# Editing a minibinder against a DinB-like protein

The target is a DinB-like domain-containing protein from Bacillales.

Target sequence: MKNVIDGISYWIYYVPKEIKRMSEIDVSKKPSPTKWSKKEILGHLCDSAIMNIERFIKIQYEKQPYVLPTYNQNEWVAKQNYQDTPIEEILTLFYVLNKQIIAIINNIPDEKRAYLCDIGNNELKTLEWLIQDYYDHMEHHLKKQIFK

Starting binder, the first reference: NSNEAYNKAAIKFFEAQIKYIQPYAEEGGDKKAKKLVKILKKQKKKAENGGKITKKLLQKLFELIQEFEEEQQ

Predicted structure:
Amino acid sequence: MKNVIDGISYWIYYVPKEIKRMSEIDVSKKPSPTKWSKKEILGHLCDSAIMNIERFIKIQYEKQPYVLPTYNQNEWVAKQNYQDTPIEEILTLFYVLNKQIIAIINNIPDEKRAYLCDIGNNELKTLEWLIQDYYDHMEHHLKKQIFK
Amino acid sequence: NSNEAYNKAAIKFFEAQIKYIQPYAEEGGDKKAKKLVKILKKQKKKAENGGKITKKLLQKLFELIQEFEEEQQ
């Protein structure tokens, strides 16, 4: 869990610093009509944070195993309209949501880290696994799509 | 396969709850804690041997653990 907190703590400062060095044109450029711009990818990470705040809280008090809710990523990015949102607003949202994620993770009692979620297809995972999966997904987008 | 991965996650849950509850179940300790530790250890052994751990059983155990936690305040 410390590695996730340290990783998120790094990115919430690194991302705004490096994104502010890019032009609005660069962050808004879609690689193709069907691929997300850097703004939309960052917005998707905000949507991911919103969903996982709900998941991390609910697994601690809902009946076990907690059935993991899913969402339509493309509809969310479109309905949030990140493409037409000023980059500064997306950066603020990314920072605030992940500060809250860190606070939630820090407050999880040790015995609840092994609480169970059902991720579909009769697969069970622990809350600790879900937290690691959240970070791995964030790191992948940042390293592979935003900051190659 | 899914049964092994499923049981591995369930075993982690049982181990964490046993570790949490075991101090209350020591000699002369809480009667509910002793019962819970017995049940959790039995289910852990069942899962380790490839036995089926149902979601309904997990829900029942979670409810009992919550009741125990509330009583310990």

All structures here are modeled, and every binding effect is a prediction drawn from them rather than a measurement.

1. The first mutant carries Leu58Val and Gln66Asn, both in the binder's third helix. Leu58 packs against target Leu116, while Gln66 grazes target Tyr61. With these edits in place, the binder is predicted to underperform the reference. No reliable pose emerges. Both side chains lose a carbon, and valine may fall short of target Leu116.

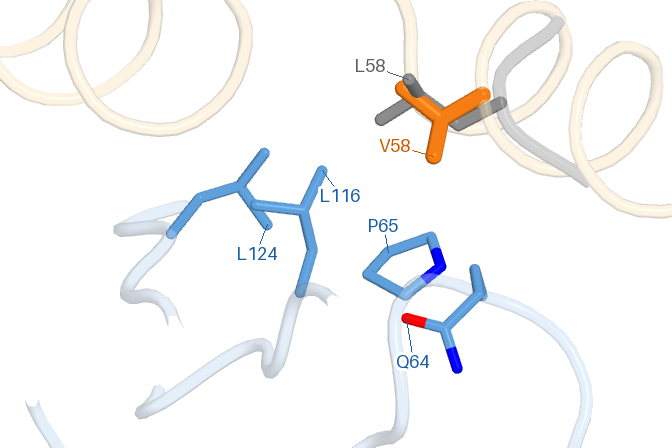
Leu58Val near target Pro65 and Leu116, with the old side chain gray, the new one orange and target residues blue. Each close-up shows one of several predicted models, with close polar atoms joined by dashes; the discussion ignores those that don't recur across predictions.

2. Next come Ala9Lys and Glu63Tyr. Ala9, in the first helix, rests on target Leu124, and Glu63 only brushes target Lys63. The predicted call is greatly reduced binding. The model cannot place this mutant confidently, perhaps because a long, charged lysine fits poorly where a methyl group meets a leucine.

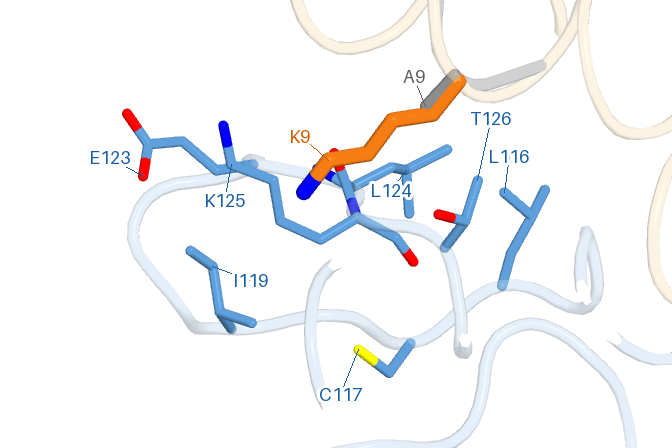
Ala9Lys, laid onto the reference pose, near target Leu124 and Lys125.

3. Gln17Asp and Glu69Asp both change residues facing target Glu111. Gln17 hydrogen-bonds to its backbone, and Glu69 brings a like charge close to it. For this mutant, the modeled association is strongly disfavored relative to the reference. Its pose is uncertain. Aspartate at 17 cannot donate a side-chain hydrogen bond and adds negative charge near a glutamate, a plausible double cost.

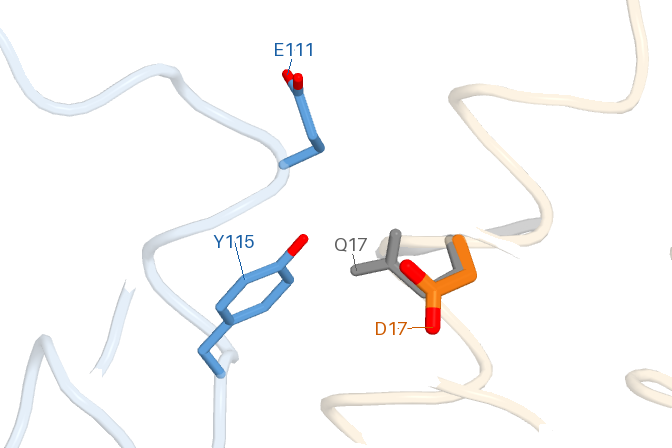
Gln17Asp, laid onto the reference pose, beside target Glu111 and Tyr115.

4. Leu58Val now accompanies Phe62Gln. Leu58 touches target Leu116, and Phe62 lies against target Glu62, Lys63, Gln64 and Tyr115. With both in place, predicted binding is much weaker than for the reference. No dependable pose results. A flexible amide probably cannot replace the ring's broad packing surface, though the valine may contribute.

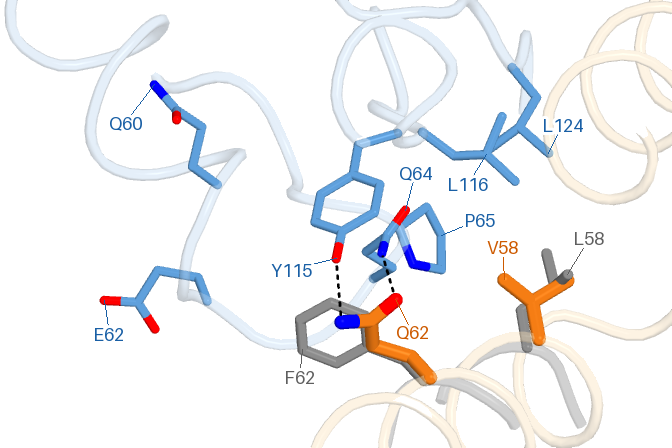
Phe62Gln and Leu58Val near target Gln64, Tyr115 and Leu116.

5. Ala9Ile enlarges the residue on target Leu124, and Phe62Met replaces the ring against target Tyr115 and the neighboring loop. Once these are introduced, the modeled interaction weakens sharply. The binder has no clear placement. Both newcomers are hydrophobic, so shape is the likelier problem: isoleucine may crowd its site, and methionine lacks a flat face.

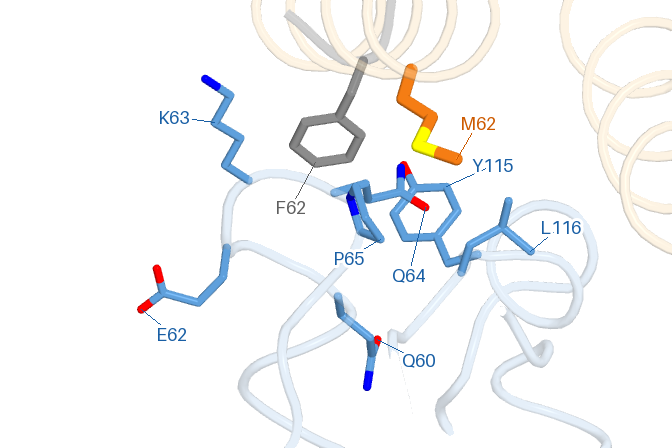
Phe62Met near target Glu62, Lys63, Gln64 and Tyr115.

6. This mutant combines Lys12Asp with Gln66Leu. Lys12 packs on target Thr126, and Gln66 skims target Tyr61. Carrying these edits, the binder is expected to attach less firmly. The pose is unresolved, but aspartate both reverses the charge and removes the long carbon chain that probably provides the packing.

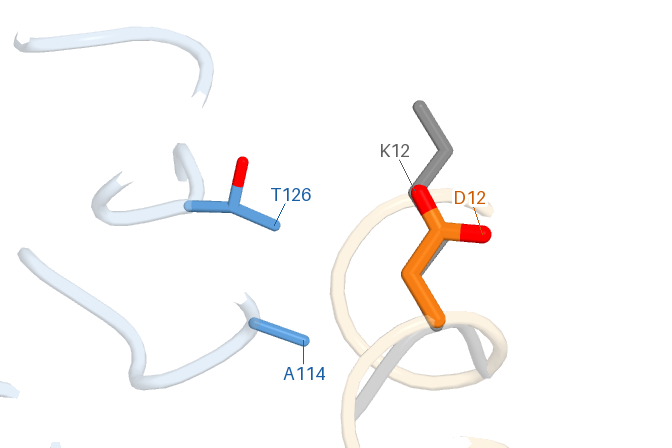
Lys12Asp near target Ala114 and Thr126.

7. Leu58Glu and Gln66Trp alter the contact with target Leu116 and the faint one with target Tyr61. With them in place, the binder is predicted to underperform the reference by a wide margin. No trustworthy pose is found. Burying a carboxylate against leucine would be costly, and the bulky tryptophan could also interfere.

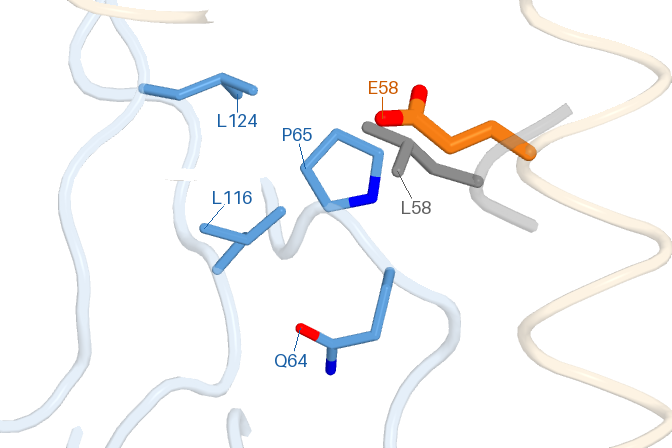
Leu58Glu, laid onto the reference pose, near target Pro65 and Leu116.

8. Tyr6Ser is paired with Phe62Tyr. In the first helix, Tyr6 packs on target Asn122 and Leu124; in the third, Phe62 meets target Glu62, Lys63, Gln64 and Tyr115. The predicted call is greatly enhanced binding, and this mutant becomes the reference. Ser6 still touches target Leu124 and hydrogen-bonds to its backbone and that of Asn122. Tyr62 keeps the ring's contacts and adds a hydrogen bond to the backbone of target Tyr61. Binder Ala9, Phe13 and Lys55 gain packing on target Lys125, Ala114 and Asp118, respectively. The smaller serine may let the binder settle closer while both hydroxyls anchor it, but their shares cannot be separated.

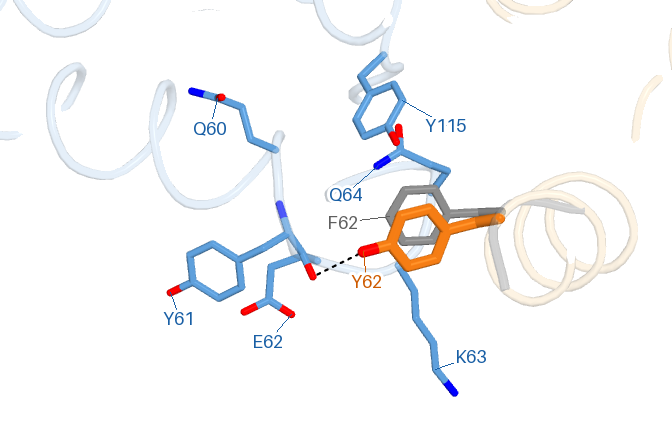
Phe62Tyr near target Tyr61, Glu62, Lys63, Gln64 and Tyr115.

9. Ala16Trp and Tyr62Ile follow. Ala16 lightly touches target Glu111 and Ala114, while Tyr62 packs on the target loop and bonds to its backbone at Tyr61. For this mutant, the computed association is heavily disfavored relative to the reference. The model settles on no convincing pose. Isoleucine offers neither ring nor hydroxyl, and tryptophan may be too large for position 16.

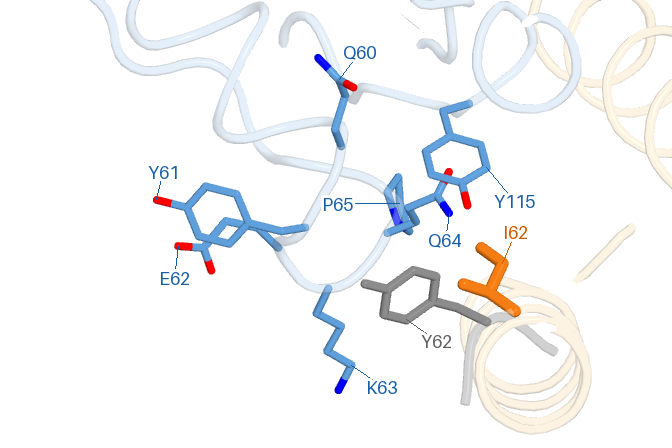
Tyr62Ile near target Tyr61, Gln64 and Tyr115.

10. Gln59Leu comes with Tyr62Phe. Gln59 shares a backbone-to-backbone hydrogen bond with target Gln64, and Tyr62 bonds to the backbone of target Tyr61. With these edits, predicted binding is far weaker than for the reference. Phe62 keeps the packing, Leu59 leans on target Lys63, and both hydrogen bonds vanish. Leucine has the same backbone atoms as glutamine, so the loss at 59 suggests a shift against the loop.

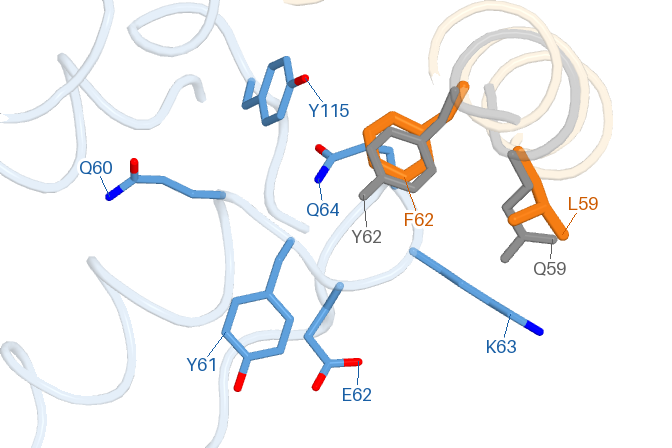
Tyr62Phe and Gln59Leu near target Tyr61, Lys63 and Gln64.

11. Here Ala10Leu joins Tyr62Phe. Ala10 scarcely reaches target Leu116, and Tyr62 holds the backbone of target Tyr61. Once they are introduced, the interaction is predicted to weaken. Leu10 packs on target Leu116 and Leu124, but Phe62 loses the hydrogen bond and its contact with target Glu62. Binder Gln59 also loses its backbone bond, and Lys55 its packing on target Asp118. The added hydrophobic contact apparently does not make up for these losses.

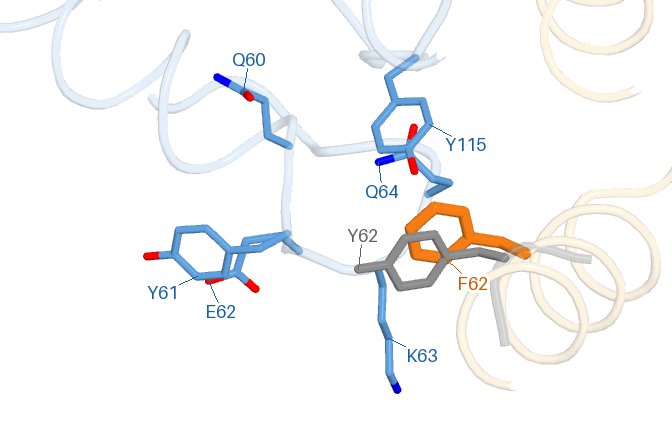
Tyr62Phe beside target Tyr61, Lys63, Gln64 and Tyr115.

12. Lys55Leu accompanies Tyr62Phe, which again removes the hydroxyl facing target Tyr61. Lys55 packs on target Pro65 and Asp118, forms a salt bridge with Asp118 and hydrogen-bonds to target Asn122. Carrying both edits, the binder is expected to attach much less firmly. Leu55 keeps only the proline contact, and Phe62 loses its hold on target Tyr61 and Glu62. Binder Leu58 leaves target Pro65, and the backbone bond at Gln59 disappears. That bond is lost in all three Tyr62Phe mutants, suggesting that the hydroxyl helps align this helix.

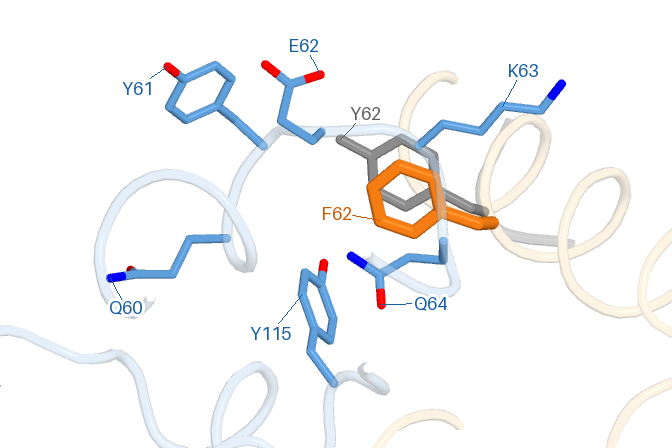
Tyr62Phe next to target Tyr61, Glu62 and Gln64.

13. Ala9Leu and Lys12Arg sit a helical turn apart. Ala9 packs on target Leu124 and Lys125, and Lys12 on target Thr126. With these in place, the binder is predicted to fall far below the reference. Its placement is unreliable. Arginine preserves the charge, so suspicion falls on leucine, especially as lysine and isoleucine at 9 also appear in poorer mutants.

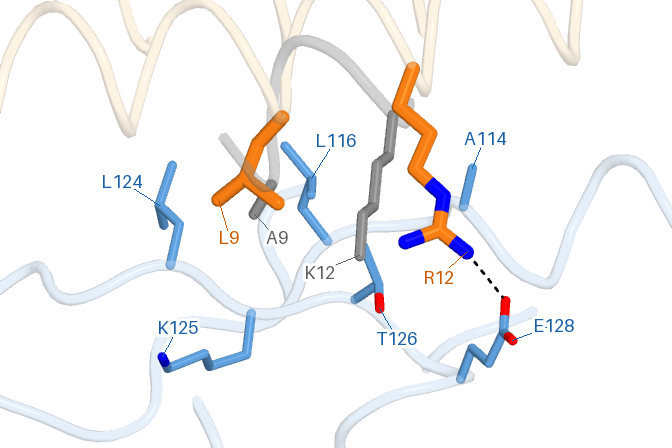
Ala9Leu and Lys12Arg near target Leu124, Lys125 and Thr126.

14. The edits are Ala16Leu and Glu69Gln. Ala16 grazes target Glu111 and Ala114, and Glu69 sits near the like charge of that glutamate. The predicted call is sharply reduced binding. Leu16 packs on target Glu111, Arg113 and Ala114, while Gln69 brushes target Glu111 and Tyr115. Binder Tyr20 also reaches target Asp110. More packing and less repulsion sound helpful, so the contacts do not explain this result.

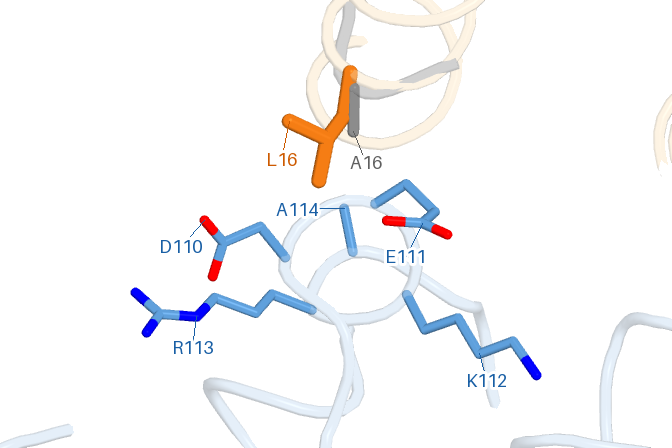
Ala16Leu near target Glu111, Arg113 and Ala114.

15. Ala16Val is combined with Gln17Met. Ala16 makes its light contact with target Glu111 and Ala114, and Gln17 bonds to the Glu111 backbone. For this mutant, the modeled association is disfavored relative to the reference. Val16 packs on both target residues, and Met17 on target Glu111 and Tyr115. The hydrogen bond is gone, as it would be with aspartate, and nonpolar packing may be a poor substitute.

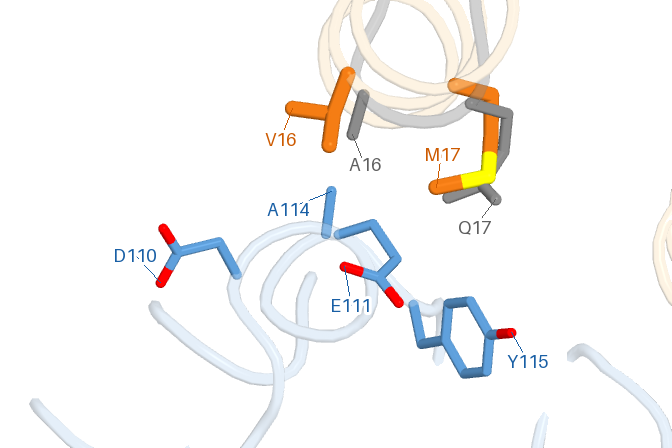
Ala16Val and Gln17Met near target Glu111, Ala114 and Tyr115.

16. This mutant carries Phe13Tyr and Gln59Asn. Phe13 packs on target Ala114, Tyr115 and Leu116, and Gln59 bonds backbone to backbone with target Gln64. With these edits, predicted binding is stronger than for the reference, so this mutant takes its place. Tyr13 and Asn59 keep the same contacts. Both edits preserve the local chemistry, but the contacts reveal neither the cause of the gain nor which edit supplies it.

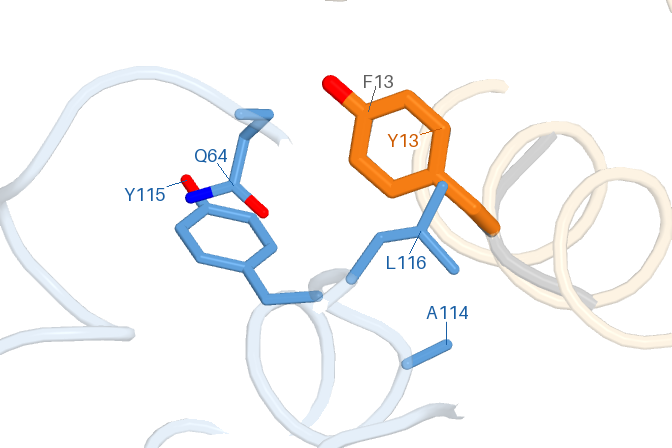
Phe13Tyr beside target Ala114, Tyr115 and Leu116.

17. Ala10Leu now comes with Tyr13Arg. Ala10 just reaches target Leu116, and Tyr13 covers target Ala114, Tyr115 and Leu116. Once these are introduced, the computed interaction weakens greatly. No credible pose remains. Ala10Leu retains a pose in mutant 11, so the likelier cause is a charged arginine on this largely nonpolar patch.

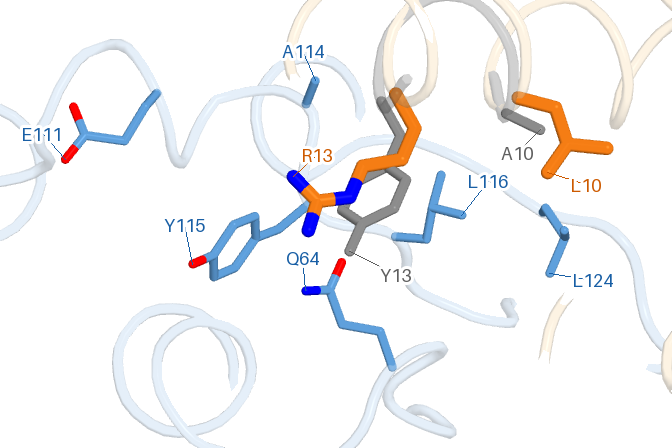
Tyr13Arg and Ala10Leu near target Tyr115, Leu116 and Leu124.

18. Tyr13Leu and Tyr62Asn replace two rings that share target Tyr115. Tyr13 also meets target Ala114 and Leu116, while Tyr62 packs on the target loop and bonds to its backbone. Carrying these edits, the binder is expected to attach far less firmly. The pose is indeterminate. Leucine offers less surface, and asparagine is probably too short to reach where the tyrosine hydroxyl does.

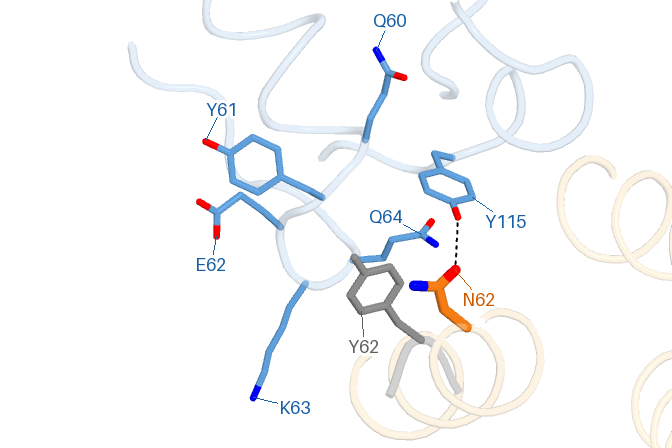
Tyr62Asn near target Tyr61, Gln64 and Tyr115.

The best design overall is mutant 16, which carries Tyr6Ser, Phe13Tyr, Gln59Asn and Phe62Tyr. It has a confidently modeled interface and is predicted to bind far better than the starting binder.

Final sequence: NSNEASNKAAIKYFEAQIKYIQPYAEEGGDKKAKKLVKILKKQKKKAENGGKITKKLLNKLYELIQEFEEEQQ

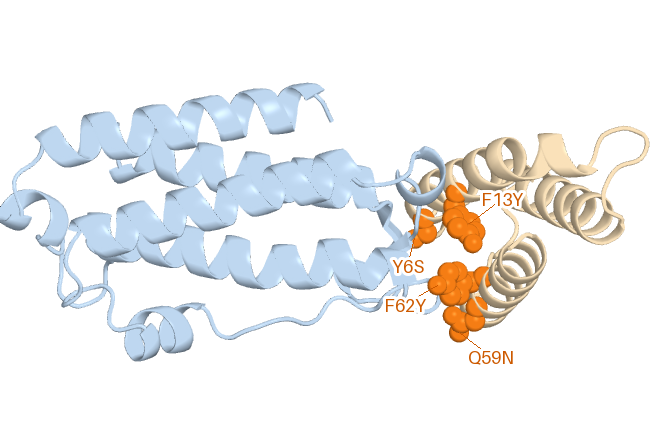
The final complex, with the target pale blue, the binder pale orange and side chains that differ from the start shown as orange spheres.

Because the edits come in pairs, preferences at single positions remain inferences. The predictions favor aromatic rings at binder positions 13 and 62, around target Tyr115, with tyrosine at 62 reaching the backbone of target Tyr61. They favor small residues against target Leu124: serine at 6 for backbone hydrogen bonding and alanine at 9 for close packing. Binder Leu58 supplies nonpolar contact with target Pro65 and Leu116, Lys55 pairs with target Asp118, and Lys12 rests on target Thr126. Binder Gln17 and Asn59 hold the target backbone at Glu111 and Gln64.

The predictions argue against enlarging binder Ala9, Ala10 or Ala16, putting charges at 13 or 58, placing aspartate at 12 or 17, and removing either ring. Above all, they disfavor trading the hydrogen bonds to the target's backbone for extra hydrophobic bulk.